# Minibinder design against stress-induced-phosphoprotein 1

The target is metazoan stress-induced-phosphoprotein 1.

Target sequence: MRAYVDPAKSLEEKELGNACFKEGKFPDAVKHYDEAIKRNPDDAKIYSNRAACYQKLLEFSLALKDCEEAIKLDPTFVKAHVRKGHALLAMKDTIRAGTAFEKALELDPQSVDARTGLQRCMRQDDPEARRKAALHDPEVQAILRDPTMQLILQQMQTHPEALRDHLQNPAIATKIQKLIECGFISLR

Starting binder sequence: MSKEERLEKEAKKLEREFLGKHGHKLSKYIDLLEENKFKEAKEEVDKDVLKEFAKEINSKELLEAVRQRLIVLAMKVKEINNGEKKVEIVV

All structures and binding outcomes here are computed predictions, not measurements.

## Step 1: p.Leu26Ile + p.Arg69Ile

Binder Leu26, in helix 1, rests against target Leu167, and Arg69, in helix 3, against target Met122. After the edits, the binder is predicted to hold the target more loosely than the template, the best design so far. Ile69 still meets Met122, but Ile26 only grazes Leu167, perhaps because its earlier branching shortens its reach. Neither edit is kept.

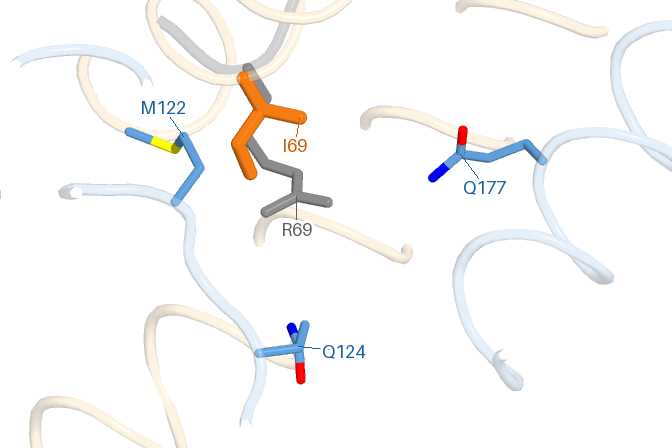
Close-up of p.Arg69Ile with target Met122, Gln124 and Gln177, showing the old side chain in gray, the new in orange and target residues in blue. Only one of the repeated predictions is pictured each time, with dashes for its possible hydrogen bonds; the text goes by what most predictions agree on, which may be fewer bonds.

## Step 2: p.Glu4Asn

Binder Glu4, early in helix 1, has no lasting target contact. The edit is predicted to enhance affinity. Asn4 hydrogen-bonds to the backbone of target Lys92, and binder Ala65 settles against target Ile95. An amide can donate a hydrogen bond where a carboxylate cannot, which may help anchor this end. This variant becomes the template.

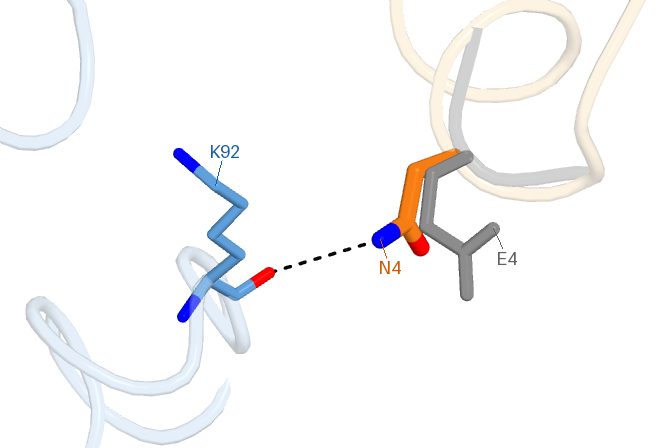
Close-up of p.Glu4Asn with target Lys92.

## Step 3: p.Asn4Asp + p.Lys42Ile

Binder Asn4 bonds to the target's Lys92 backbone, while Lys42, in helix 2, lies against target Glu102 and forms a salt bridge with Glu106. Predicted affinity falls below the template's. Asp4 hardly reaches Lys92, and Ile42 retains only the Glu102 contact. Either lost polar interaction could be responsible, and both edits are dropped.

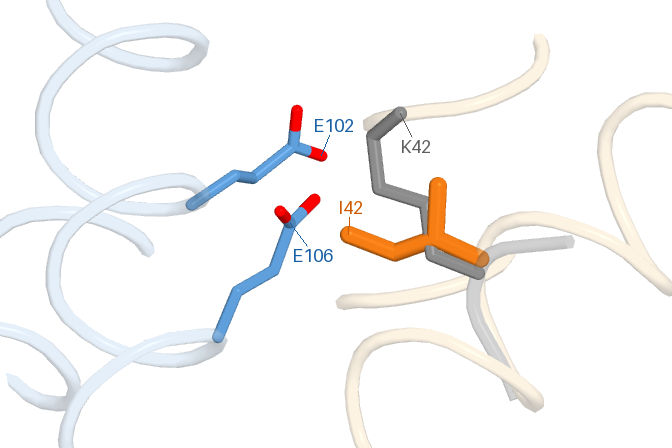
Close-up of p.Lys42Ile with target Glu102 and Glu106.

## Step 4: p.Lys42Gln

Binder Lys42, which meets target Glu102 and Glu106, now changes alone. The variant performs far worse than the template in the prediction. Gln42 finds no stable partner, the binder shifts position, and its Phe38 leaves target Glu102. This acidic patch probably needs a positive charge opposite it, so Lys42 stays.

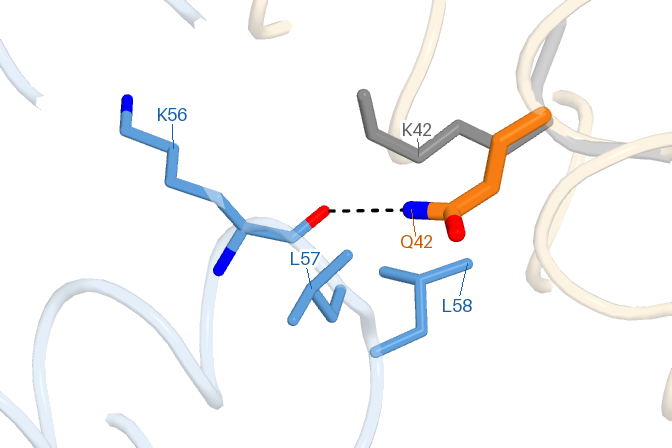
Close-up of p.Lys42Gln with target Lys56, Leu57 and Leu58, the old binder overlaid on the new pose.

## Step 5: p.Ser27Ala + p.Ile89Met

Binder Ser27, in helix 1, hydrogen-bonds to target Gln168 and, through its backbone, to Arg164. Ile89, in the binder's strand, contacts target Leu153, Gln157 and Ile185. The modelled grip is much looser than the template's. Met89 keeps the same neighbours, but Ala27 has no hydroxyl to offer Gln168. That is a plausible cause, though methionine's flexibility could also cost something. The pair is discarded.

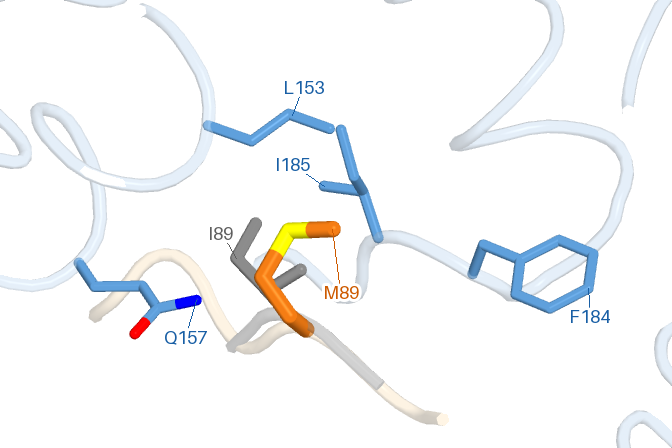
Close-up of p.Ile89Met with target Leu153, Gln157, Phe184 and Ile185.

## Step 6: p.Glu15Arg + p.Glu79Phe

Binder Glu15, in helix 1, hydrogen-bonds to target Gln177 and sits near the like-charged Glu181. Glu79, in helix 3, forms a salt bridge with target Arg115 and a hydrogen bond with Gln119. The pair is predicted to reduce affinity sharply. Arg15 only brushes Gln177, and Phe79 leans on Arg115 with neither polar bond. These losses likely outweigh any relief of repulsion, and the template stands.

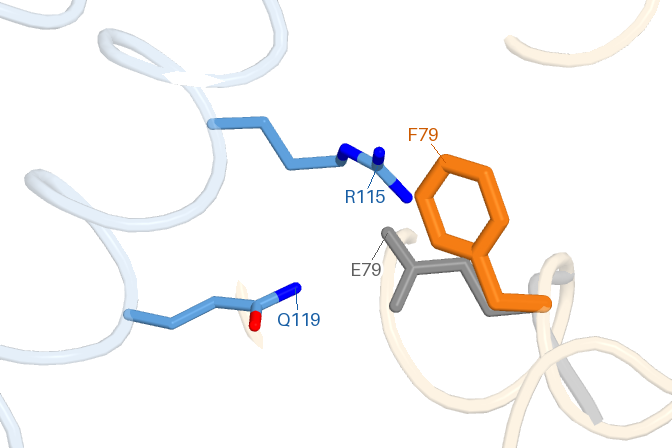
Close-up of p.Glu79Phe with target Arg115 and Gln119.

## Step 7: p.Gly20His + p.Lys42Phe

Binder Gly20, in helix 1, skims target Pro170 and Thr174, while Lys42 pairs with target Glu106. Computed affinity stands far below the template's. His20 hydrogen-bonds to Thr174 and the Pro170 backbone, and Phe42 spreads over target Glu102, Leu105 and Glu106. Losing the charge at 42 may again be the cost, although His20 cannot be cleared. Neither is retained.

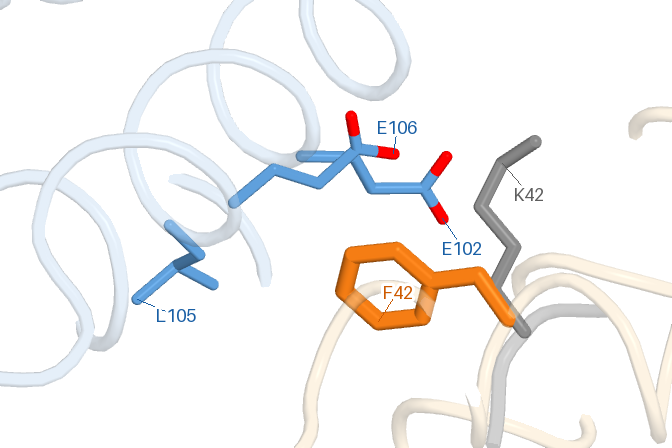
Close-up of p.Lys42Phe with target Glu102, Leu105 and Glu106.

## Step 8: p.Arg16Phe + p.Met75Phe

Binder Arg16, in helix 1, forms a salt bridge with target Glu139, bonds to the Thr174 backbone and lies along Gln177 and Lys178. Met75, in helix 3, touches target Arg115 and Leu118. The variant is predicted to fare much worse than the template. Phe16 stays in contact but loses both polar bonds, and Phe75 trades Leu118 for Leu105. Rigid rings may suit these sites less than flexible chains, and both edits are dropped.

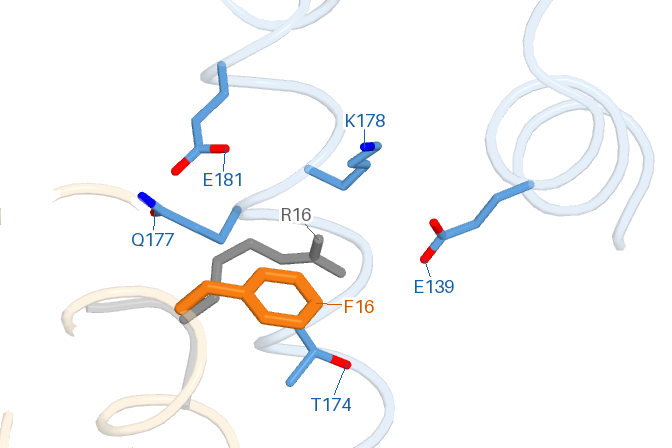
Close-up of p.Arg16Phe with target Glu139, Thr174, Gln177, Lys178 and Glu181.

## Step 9: p.Glu79Tyr

Binder Glu79 engages target Arg115 and Gln119. After the edit, the binder is expected to hold on far more loosely than the template does. Tyr79 hydrogen-bonds to Arg115, but the salt bridge is gone, and target Gln119 loses its bonds to binder residues 79 and Lys85. A hydroxyl appears to be a poor substitute for the negative charge, consistent with step 6. Glu79 stays.

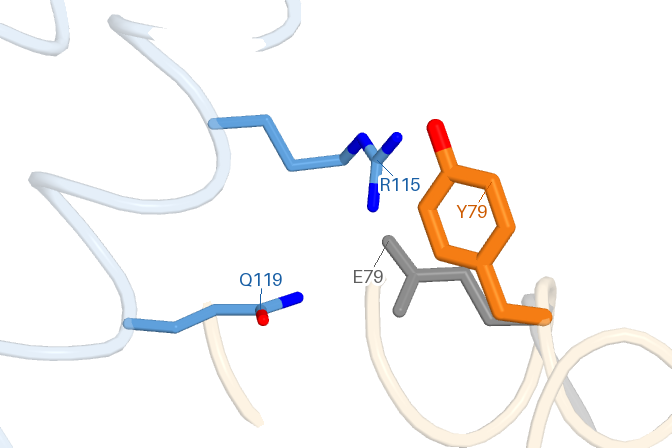
Close-up of p.Glu79Tyr with target Arg115 and Gln119.

## Step 10: p.Gly23Leu + p.Ser27Glu

Binder Gly23, in helix 1, scarcely meets target Leu167 and Gln168, while Ser27 bonds to target Arg164 and Gln168. The prediction marks this pair as strongly affinity-reducing. Leu23 presses against target Leu167, Gln168, Asn169 and Ala173, and Glu27 forms a salt bridge with Arg164 but no bond to Gln168. Binder Gln168-facing bulk may displace helix 1, since its Lys12, Glu15 and Arg16 all lose contacts. The template is unchanged.

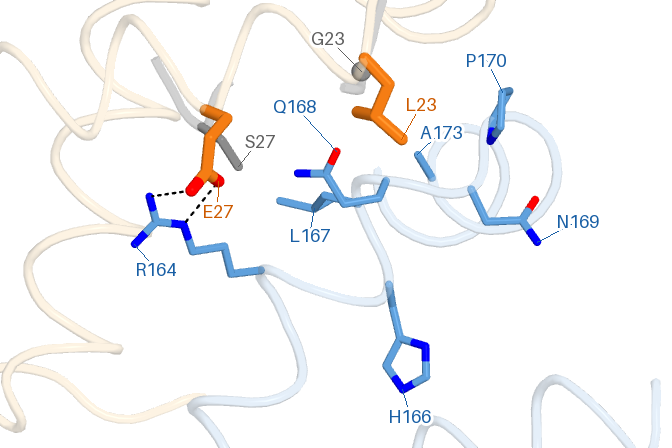
Close-up of p.Gly23Leu + p.Ser27Glu with target Arg164, Leu167, Gln168, Asn169 and Ala173.

## Step 11: p.Phe38Val

Binder Phe38, in helix 2, covers target Glu102, Leu105, Glu106 and Leu118. Predicted affinity drops well below the template's. Val38 keeps Leu105 and Glu106 and adds target Pro109, but loses Glu102 and Leu118. Valine is probably too small to fill the ring's place, so Phe38 stays.

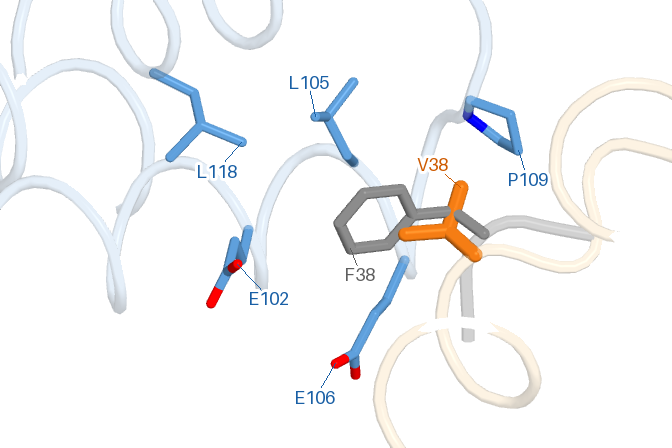
Close-up of p.Phe38Val with target Glu102, Leu105, Glu106, Pro109 and Leu118.

## Step 12: p.Lys12Gln + p.Ser27Asn

Binder Lys12, in helix 1, hydrogen-bonds to target Gln124 and touches Glu181, while Ser27 bonds to target Arg164 and Gln168. The variant performs better than the template in the prediction. Gln12 keeps both partners, and Asn27 bonds to both Arg164 and Gln168. Binder Arg16 switches its salt bridge from target Glu139 to Glu181, and Asn4 loses its bond to target Lys92. These exchanges do not clearly explain the gain or single out either edit. Both enter the template.

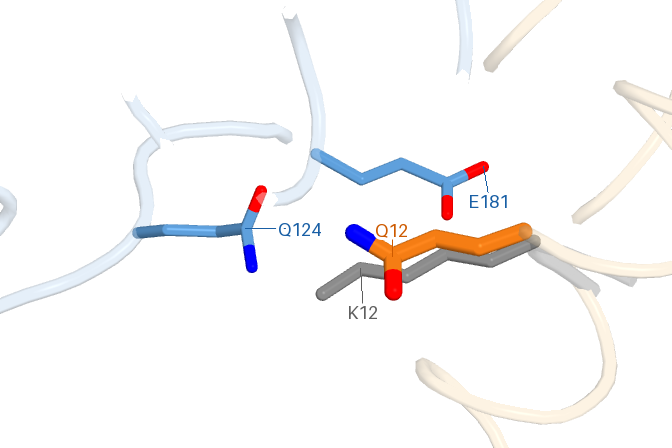
Close-up of p.Lys12Gln with target Gln124 and Glu181.

## Step 13: p.Lys42Arg

In the current template, binder Lys42 rests on target Glu102. After the edit, the modelled hold is about as tight as the template's. Arg42 keeps that contact and adds a salt bridge to Glu102. Unlike the neutral replacements, it preserves the positive charge, which seems to be what counts. With no clear gain, Lys42 stays.

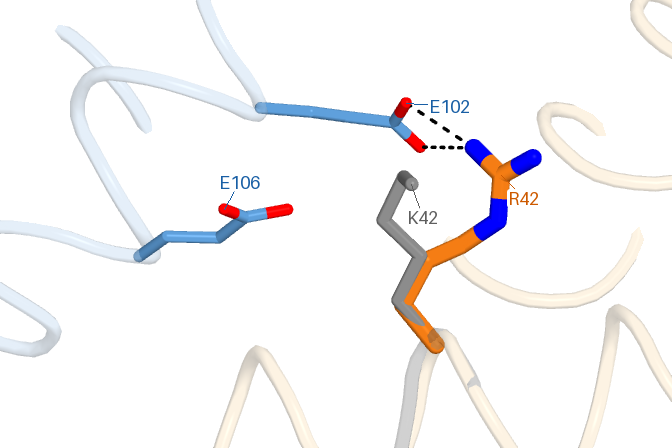
Close-up of p.Lys42Arg with target Glu102 and Glu106.

## Step 14: p.Asn4Lys + p.Leu19Arg

Binder Asn4 now only grazes target Lys92, and Leu19, in helix 1, lies against target Gln177. The pair is predicted to reduce affinity greatly. Lys4 skims target Lys92 and Thr94, while Arg19 leaves Gln177 to bond with the target's Leu167 backbone. The lost packing, or a positive charge near Lys92, may be to blame. Neither edit is kept.

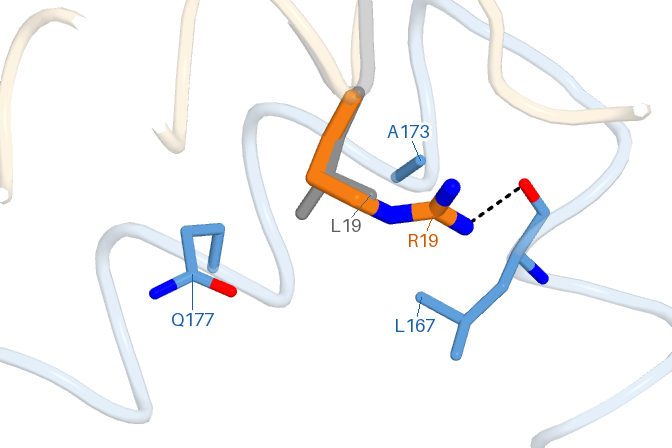
Close-up of p.Leu19Arg with target Leu167, Ala173 and Gln177.

## Step 15: p.Gly23Ser + p.Gln68His

Binder Gly23 makes only glancing contact with target Leu167 and Gln168. Gln68, in helix 3, touches target Gly98 and hydrogen-bonds to Thr99 and the Ile95 backbone. Computed affinity rises above the template's. Ser23 bonds to the Leu167 backbone with little added bulk. His68 nestles among target Ile95, Gly98, Thr99, Glu102 and Leu118, hydrogen-bonding to Thr99 and Glu102, and binder Asn4 regains its bond to target Lys92. Either edit could supply the gain, and both are kept.

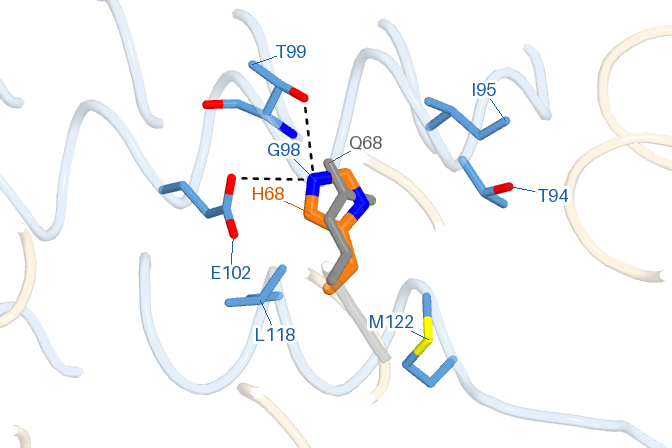
Close-up of p.Gln68His with target Ile95, Gly98, Thr99, Glu102 and Leu118.

## The best design

The best design carries p.Glu4Asn + p.Lys12Gln + p.Gly23Ser + p.Ser27Asn + p.Gln68His. It is predicted to bind far better than the starting binder, with a confidently modelled interface.

Final binder sequence: MSKNERLEKEAQKLEREFLGKHSHKLNKYIDLLEENKFKEAKEEVDKDVLKEFAKEINSKELLEAVRHRLIVLAMKVKEINNGEKKVEIVV

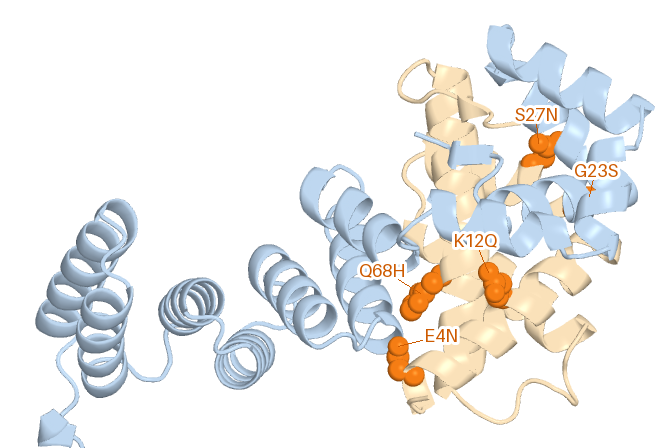
The whole final complex, with the target in pale blue, the binder in pale orange and side chains that differ from the start as orange spheres.

## What the target wants

Single edits give the clearest guidance. The predictions favor a positive charge at binder position 42, facing target Glu102 and Glu106, and glutamate at 79, facing target Arg115 and Gln119. They also favor a large hydrophobic side chain at 38, against target Leu105, and asparagine at 4, beside the target backbone from Lys92 to Ile95.

Paired edits suggest, less firmly, glutamine at binder 12, small polar residues at 23 and 27 for target Leu167, Arg164 and Gln168, and histidine at 68 against target Thr99 and Glu102. They support retaining binder Glu15, Arg16 and Leu19 along target Gln177. The binder's C-terminal stretch also pairs its backbone with target Phe184, Ser186 and Arg188, an interaction no edit directly tests.

The predictions disfavor neutral residues at binder 42, aromatic rings at 79 and a small side chain at 38, and possibly bulk at 20 or 23. Added contact area does not appear to repay the loss of a well-placed charge or hydrogen bond.